# Fitting a minibinder to a HutD/Ves protein

How does a small protein grip a site that combines an exposed strand edge, greasy side chains and scattered charges? The strand needs backbone partners, the tryptophans and leucines need nonpolar cover, and the charges need compatible neighbours. Here the site belongs to a HutD/Ves family protein from Ideonella, possibly a single domain of it, and the binder has 76 residues.

Target sequence: MTPRLIPLQSRPAQAWRNGGGQTRELLAWPEAVDWRLRISVADVAQEGPFSLYPGVQRHLAVWQGAGLALHREEGGAEPITLTPSSPAWAFEGEWRISASLLDGPVRDLNLMCRGLPGELRPAVAGHLFAPAHRAAGLFATQPGVCWARPGAGGGDLLSWPLRAETLCWFDAAPAEIWWAPDLMPLGPGPSAWWLSADMKDE

Starting binder: MEYDETVRVRVPLGGKTFPFTLYFKDTDDDVTARIKFEDPDALTEEEFREAFSALASFANSYMRELRERRRRRRRR

Computed backbone of the complex, before any changes:
Amino acid sequence: MTPRLIPLQSRPAQAWRNGGGQTRELLAWPEAVDWRLRISVADVAQEGPFSLYPGVQRHLAVWQGAGLALHREEGGAEPITLTPSSPAWAFEGEWRISASLLDGPVRDLNLMCRGLPGELRPAVAGHLFAPAHRAAGLFATQPGVCWARPGAGGGDLLSWPLRAETLCWFDAAPAEIWWAPDLMPLGPGPSAWWLSADMKDE
Amino acid sequence: MEYDETVRVRVPLGGKTFPFTLYFKDTDDDVTARIKFEDPDALTEEEFREAFSALASFANSYMRELRERRRRRRRR
């Protein structure tokens, strides 16, 4: 059981057509073209619409910046405010969403799942995460150590030190994962985010 | 310079004690740790969580100390 450690800075930035931001893809499965699972970080510098992803369940978390106000163009729903202190927001990729900035640029974490379940949650330091899905990991916003127990009742507890802004991803989820940041959170949000998805061939 | 350190501990849990072994290794990239359960089947879920939290906290602190020593050696 060895995770992939993917520093955000190791991934190429892809500027949006409208010039309002950029995206770095941390992971795409089974491949970058025709993915069913995608994990990415977006740098949002200007207000604007989200791209449409029909058939995709999206999970969105702000981890840097003041936050976003998210406006669904149809349906008449009130705007959603998403800050680093907010839980992840789950929505359907075909919804027409536009974002405005609460105060300055934002960085967000996206988990996108096509035809498979997934979950994005704030990590609680010192609390064990027992993944509900076949694959799982954590995105560290600050330095710390990811600990994992591979299976119930067996195996060593293993550790992976992570630099800030690093995805630690297990293609086969350990039985339990635990986050131990080096320092208390430096801002209002968590120092890491748990992710899980049923990333598995039949 | 390269070194591995081993720490053997016994953790009191629920009126019993459980042996654990911690391994620390200074790799090319960073300091890592591993915790071996000497008797994993003897732990309840609650005991596992308590032991895990305490041992990981200790290991993280120790890894931080080793990283500090490594940083100092590089500055000389």
């Amino acid at each position: 059981m060895t995770p992939r450690l993917i520093p955000l800075q190791s991934r190429p930035a892809q500027a949006w057509r409208n010039g309002g931001g950029q995206t770095r893809e941390l992971l795409a499965w089974p491949e970058a073209v025709d993915w069913r699972l995608r994990i990415s970080v977006a740098d949002v510098a200007q207000e604007g619409p989200f791209s449409l992803y029909p058939g995709v369940q999206r999970h969105l978390a702000v981890w840097q910046g003041a936050g976003l106000a998210l406006h669904r163009e149809e349906g008449g729903a009130e705007p959603i405010t998403l800050t680093p202190s907010s839980p992840a927001w789950a929505f359907e990729g075909e919804w027409r969403i536009s974002a405005s900035l609460l105060d300055g640029p934002v960085r967000d974490l996206n988990l996108m799942c096509r035809g498979l379940p997934g979950e994005l949650r704030p990590a609680v330091a010192g609390h064990l995460f027992a993944p509900a899905h076949r694959a799982a990991g954590l995105f560290a916003t600050q330095p710390g150590v990811c600990w994992a127990r591979p299976g119930a009742g067996g195996g060593d507890l293993l550790s992976w030190p992570l630099r800030a802004e690093t995805l630690c991803w297990f293609d086969a989820a350990p039985a339990e994962i635990w986050w131990a940041p080096d320092l208390m959170p430096l801002g209002p949000g968590p120092s890491a985010w748990w992710l899980s998805a049923d990333m598995k061939d039949e | 310079m390269e070194y591995d350190e081993t720490v053997r501990v016994r953790v009191p849990l629920g009126g019993k004690t459980f042996p654990f072994t911690l391994y620390f290794k200074d790799t090319d990239d960073d300091v890592t740790a591993r915790i071996k359960f000497e008797d994993p089947d003897a732990l309840t879920e609650e005991e596992f969580r308590e032991a895990f939290s305490a041992l990981a906290s200790f290991a993280n602190s120790y890894m931080r100390e080793l990283r500090e020593r490594r940083r100092r050696r590089r500055r000389r």

All structures and effects on binding described here come from computer prediction, not laboratory measurement.

At the start, the binder's third strand pairs with target Leu157 and Ser159, while its helix lies across target Val145, Trp147 and Trp178. Each trial makes one or more swaps in the best design so far and is judged against it.

## Trial 1: Ala56→Met

Binder Ala56, in the helix, rests against target Trp147. What does a longer nonpolar side chain do here?

Result: Predicted affinity increases, and the swap is kept. Met56 still touches Trp147 and also reaches target Ala180, probably covering surface that alanine leaves open.

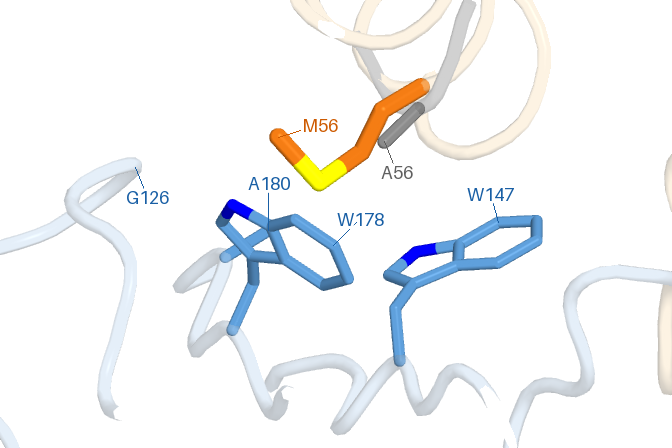
Ala56→Met near target Gly126, Trp147, Trp178 and Ala180, with the old side chain gray, the new one orange and target residues blue. Each close-up shows one of several predicted models, with close polar atoms joined by dashes; the text goes by what most predictions agree on, which may be fewer bonds.

## Trial 2: Arg34→His

On the binder's pairing strand, Arg34 lies against target Leu158 and forms a salt bridge with target Asp156. How does histidine compare?

Result: The predicted loss is large, and no reliable binding arrangement emerges. Shorter and mostly uncharged, histidine probably cannot maintain the bridge.

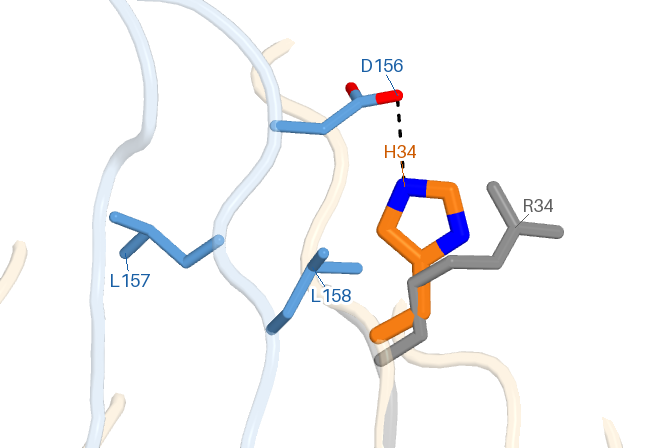
Arg34→His beside target Asp156, Leu157 and Leu158.

## Trial 3: Glu45→Arg and Phe52→Met

In the binder's helix, Glu45 forms a salt bridge with target Arg149, though it also sits near target Glu176. Phe52 contacts target Trp147, Leu157 and Trp178. What follows from reversing the charge and removing the ring?

Result: The modelled interaction gets weaker. Arg45 finds no lasting partner, and Met52 retains only Leu157. Either swap could be responsible.

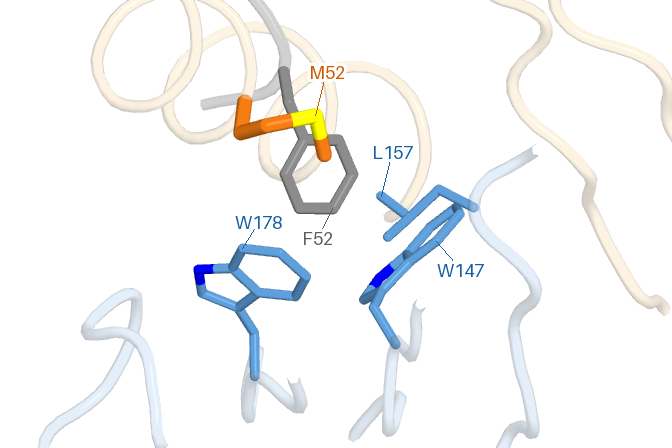
Phe52→Met among target Trp147, Leu157 and Trp178.

## Trial 4: Asp30→Lys and Glu45→Leu

Binder Asp30, in a loop, touches target Pro161, while Glu45 pairs with target Arg149. What happens when both acids are replaced?

Result: Predicted affinity decreases sharply, leaving the binder's placement uncertain. Leucine cannot form a salt bridge, and lysine may be repelled by target Arg163 near the loop, but their effects cannot be separated.

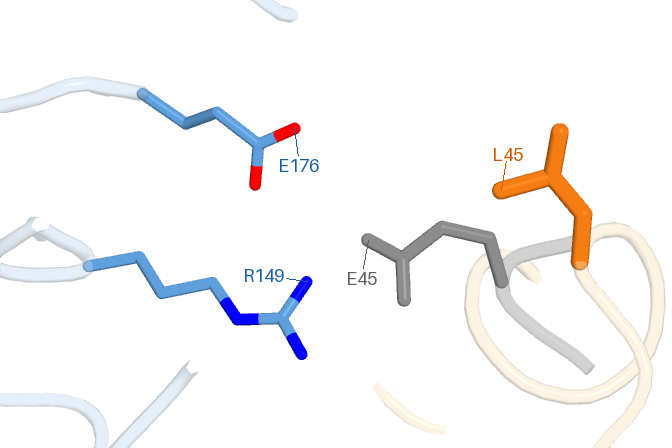
Glu45→Leu, overlaid on the earlier design's pose, with target Arg149 and Glu176.

## Trial 5: Thr32→Ala

Thr32, on the binder's strand, leans on target Pro161. How does a smaller residue fare?

Result: The swap is expected to reduce affinity greatly, and no dependable complex is predicted. Threonine's branched side chain favors strands, so it may support the local fold as well as touch the proline.

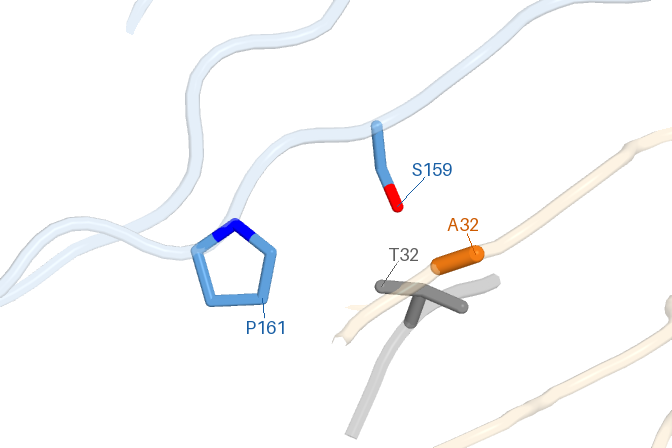
Thr32→Ala, overlaid on the earlier design's pose, with target Ser159 and Pro161.

## Trial 6: Arg34→Pro

Binder Arg34 contacts target Asp156 and Leu158 from the middle of the pairing strand. What does proline do there?

Result: The modelled interaction gets much weaker, with no convincing docked position. Like histidine, proline gives up arginine's reach and charge, and it probably distorts the strand too.

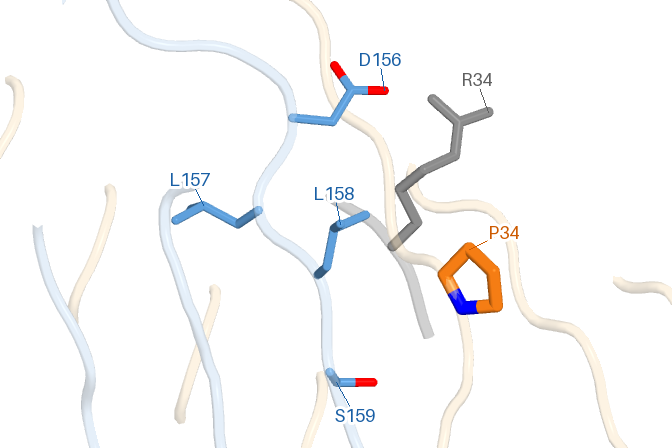
Arg34→Pro, overlaid on the earlier design's pose, with target Asp156, Leu157, Leu158 and Ser159.

## Trial 7: Arg67→Asn

Farther along the binder's helix, Arg67 forms a salt bridge with target Asp182. What is the effect of a neutral amide?

Result: Predicted affinity is essentially unchanged, and the swap is not kept. Asn67 makes no persistent contact. The bridge probably contributes little at this rim of the site, where water competes for charges.

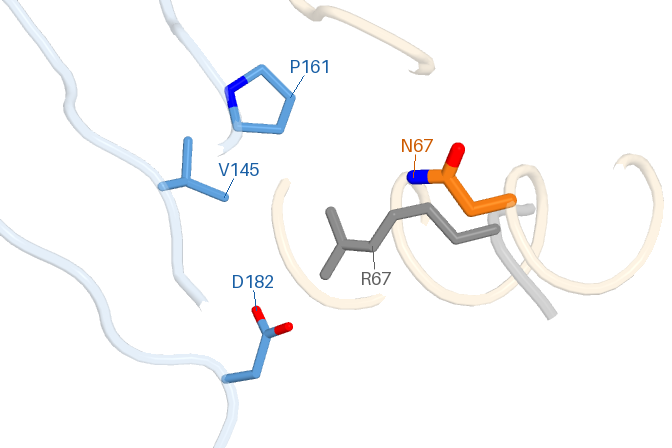
Arg67→Asn with target Val145, Pro161 and Asp182.

## Trial 8: Glu45→Pro

Binder Glu45 sits near target Glu176 and pairs with target Arg149. How does proline behave in its place?

Result: The swap is predicted to weaken binding. Pro45 has no stable target contact. Loss of the Arg149 bridge would fit all three variants at this position, though proline may also alter the helix.

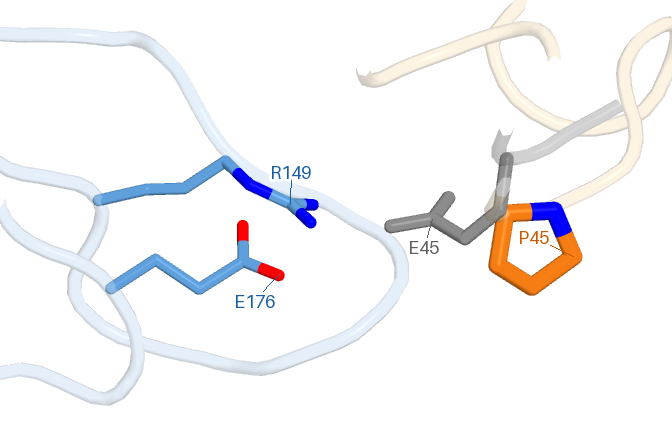
Glu45→Pro with target Arg149 and Glu176.

## Trial 9: Asp29→Asn and Asp30→Gly

In the binder's loop, Asp29 has no regular target partner and Asp30 touches target Pro161. What comes of making both neutral?

Result: There is a predicted gain, and both swaps carry forward. The new residues only graze Pro161, with Asn29 also brushing target Arg163. Helix contacts shift: binder Met56 trades target Ala180 for Leu157 and Trp178, while binder Phe52 leaves target Trp147. A more flexible, less charged loop may let the binder settle differently, but neither swap can be credited alone.

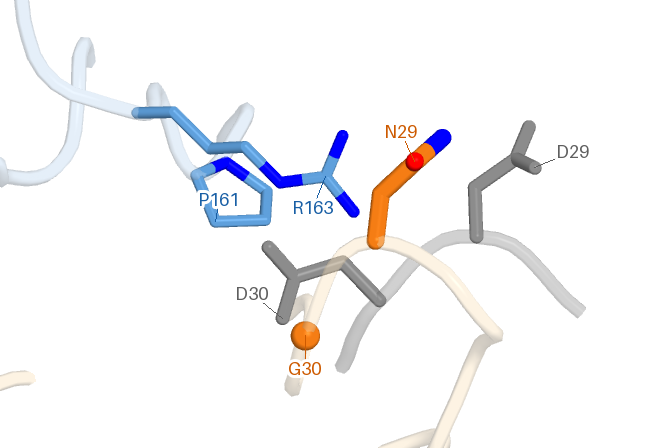
Asp29→Asn and Asp30→Gly near target Pro161 and Arg163.

## Trial 10: Ile35→Leu and Arg64→His

Binder Ile35 contacts target Trp147 and Leu157, forming a backbone hydrogen bond with the latter. Binder Arg64 only skims target Pro181 and Asp182. How do these replacements fare together?

Result: Predicted affinity decreases. Leu35 keeps the backbone bond and Leu157 contact but loses Trp147, and His64 has no steady partner. Leucine's different branching may fit less well, although histidine could share the blame.

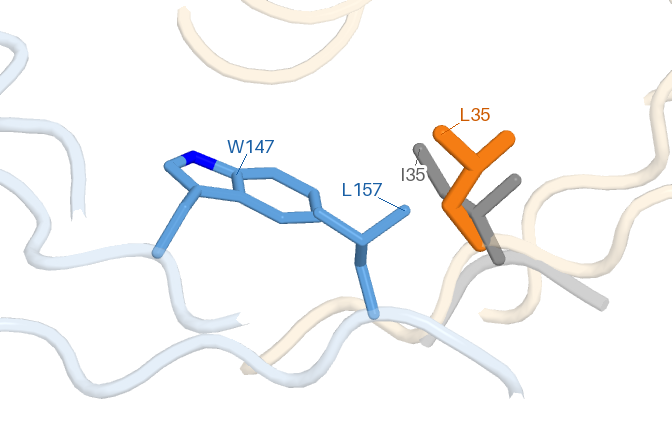
Ile35→Leu with target Trp147 and Leu157.

## Trial 11: Met63→Ala

Met63, in the binder's helix, lies against target Val145 and Trp147. What does trimming it to a methyl group do?

Result: The swap is expected to enhance affinity and is kept. Ala63 makes no lasting contact, but binder Phe52 regains target Trp147, and binder Phe37 and Phe48 regain target Leu157, which Ile35 and Met56 release. Removing bulk may allow the helix to seat better.

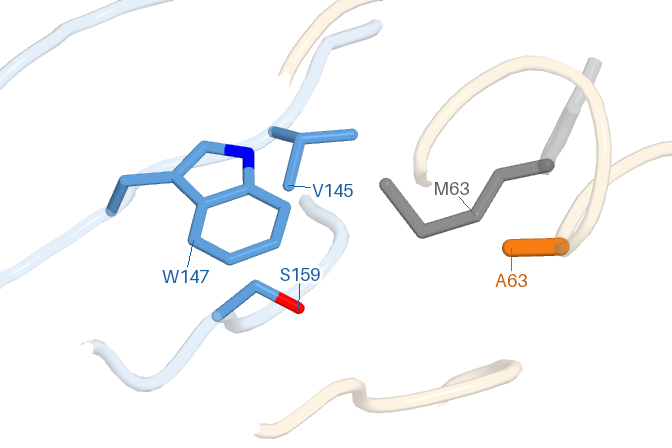
Met63→Ala with target Val145, Trp147 and Ser159.

## Trial 12: Phe48→Trp

Binder Phe48 nestles against target Arg149, Leu157 and Trp178. How does a larger ring compare?

Result: The modelled interaction gets weaker. Trp48 touches the same three residues, so the contacts do not explain the loss.

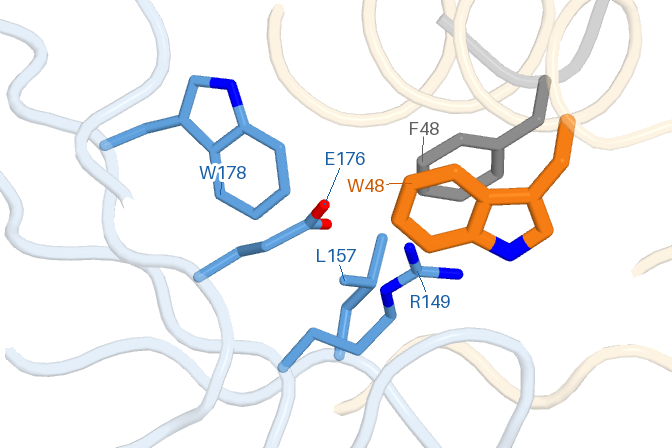
Phe48→Trp among target Arg149, Leu157, Glu176 and Trp178.

## Trial 13: Val31→Leu

Val31, on the binder's strand, lightly brushes target Ser159 and Pro161. What does one extra carbon do?

Result: A large predicted loss follows. Leu31 grazes only Pro161, and binder Met56 shifts from target Ala180 to Trp178. These small changes hardly account for the drop; valine may matter to the binder's own fold.

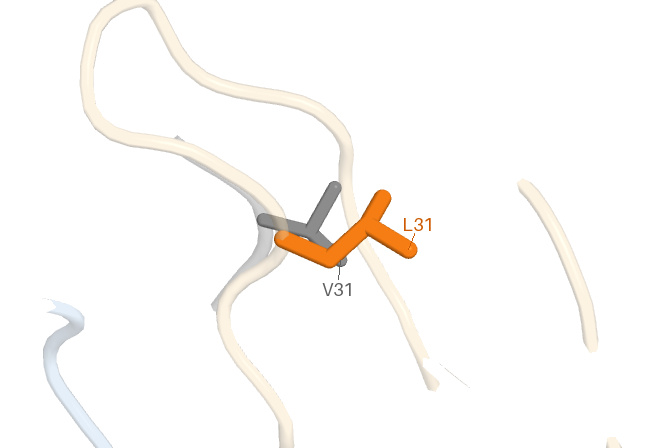
Close-up of Val31→Leu, with no target residue near enough to be drawn.

## Trial 14: Arg34→Gln and Ile35→Pro

Binder Arg34 contacts target Asp156 and Leu158, while Ile35 touches target Trp147 and bonds to the backbone of target Leu157. What happens when these neighbours change together?

Result: The pair is predicted to weaken binding severely, and no trustworthy complex emerges. Glutamine lacks the charge for a salt bridge, and proline lacks a backbone NH for strand pairing. Either could be enough.

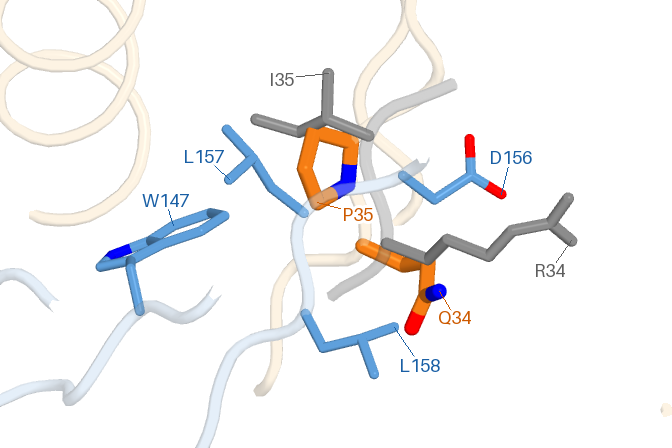
Arg34→Gln and Ile35→Pro with target Trp147, Asp156, Leu157 and Leu158.

## Trial 15: Arg64→Lys

In the best design so far, binder Arg64 forms a salt bridge with target Asp182. How does lysine compare?

Result: Predicted affinity stays about level, and arginine is retained. Lys64 preserves the bridge, suggesting that either long, positive side chain serves.

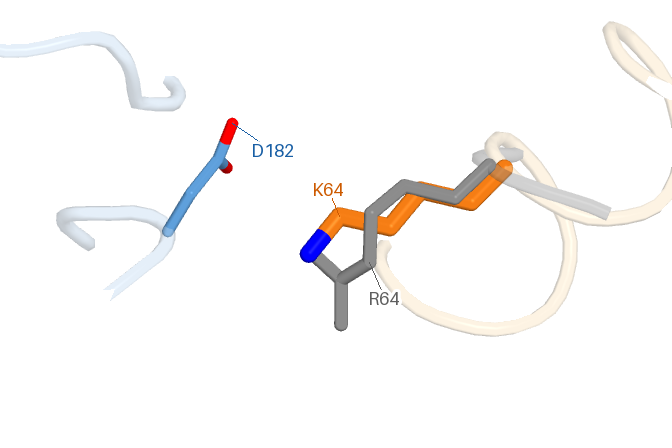
Arg64→Lys beside target Asp182.

## Trial 16: Phe52→Trp

Binder Phe52 sits among target Trp147, Leu157 and Trp178. What does tryptophan do in this cluster?

Result: Predicted affinity decreases steeply. Trp52 keeps Leu157 and Trp178 but loses Trp147. Taken with the methionine variant, this suggests that phenylalanine's shape matters more than nonpolar bulk alone.

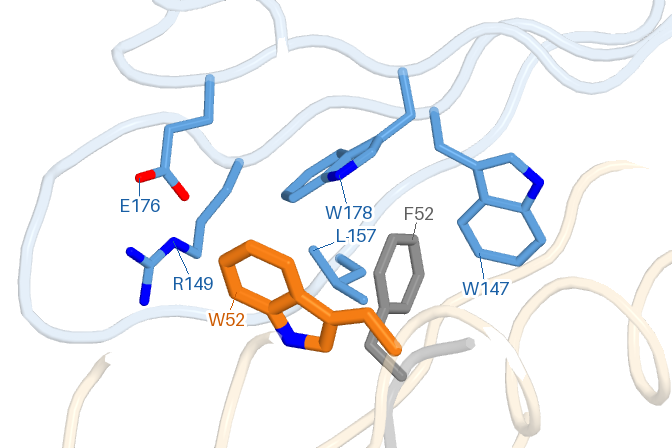
Phe52→Trp with target Trp147, Arg149, Leu157, Glu176 and Trp178.

## Trial 17: Ile35→Phe

Binder Ile35 touches target Trp147 while its backbone pairs with target Leu157. How does an aromatic side chain fare?

Result: The predicted loss is large, with no well-defined binding position. The ring may crowd Trp147. All three variants here are consistent with a preference for isoleucine's compact, branched shape.

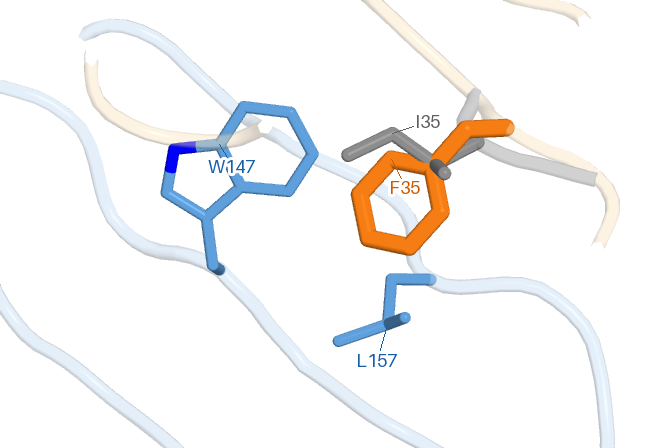
Ile35→Phe, overlaid on the earlier design's pose, with target Trp147 and Leu157.

## Trial 18: Ala59→Ile

Binder Ala59 faces target Trp147 from the helix. What does a larger, branched side chain do here?

Result: The swap is expected to reduce affinity greatly, and the binder cannot be placed with confidence. The helix probably passes too close to the tryptophan to accommodate isoleucine.

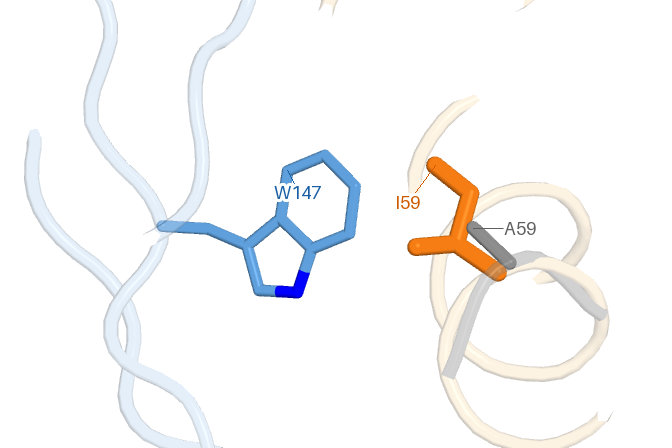
Ala59→Ile, overlaid on the earlier design's pose, with target Trp147.

## The final design

The best design overall comes from trial 11 and carries Asp29→Asn, Asp30→Gly, Ala56→Met and Met63→Ala. Its interface is modelled with confidence, and its predicted affinity is far higher than the starting binder's.

Final binder: MEYDETVRVRVPLGGKTFPFTLYFKDTDNGVTARIKFEDPDALTEEEFREAFSALMSFANSYARELRERRRRRRRR

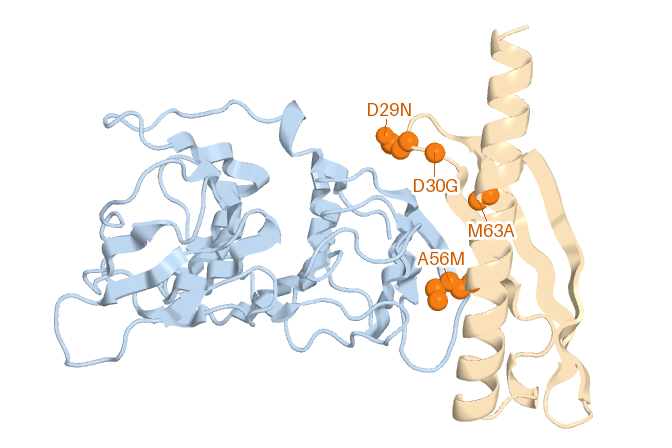
The final complex, with the target pale blue, the binder pale orange and side chains that differ from the start as orange spheres.

## What this target wants

The predictions favor an intact binder strand, with the backbones of Ala33 and Ile35 bonded to target Ser159 and Leu157. Along it, they favor branched residues at 31, 32 and 35, and arginine at 34 to meet target Asp156. A neutral Asn29–Gly30 loop is preferred to the two aspartates.

Over target Trp147, Leu157 and Trp178, the binder's helix does best with phenylalanines at 48 and 52, methionine at 56, and alanines at 59 and 63. Binder Glu45 appears worth keeping opposite target Arg149. The rim is more tolerant, accepting lysine at binder position 64 and asparagine at 67.

The predictions argue against proline in the pairing strand, removing the charge at binder position 34 or 45, and enlarging the side chain at 31, 35, 48, 52 or 59. Among the positions tried, added nonpolar bulk helps only at 56.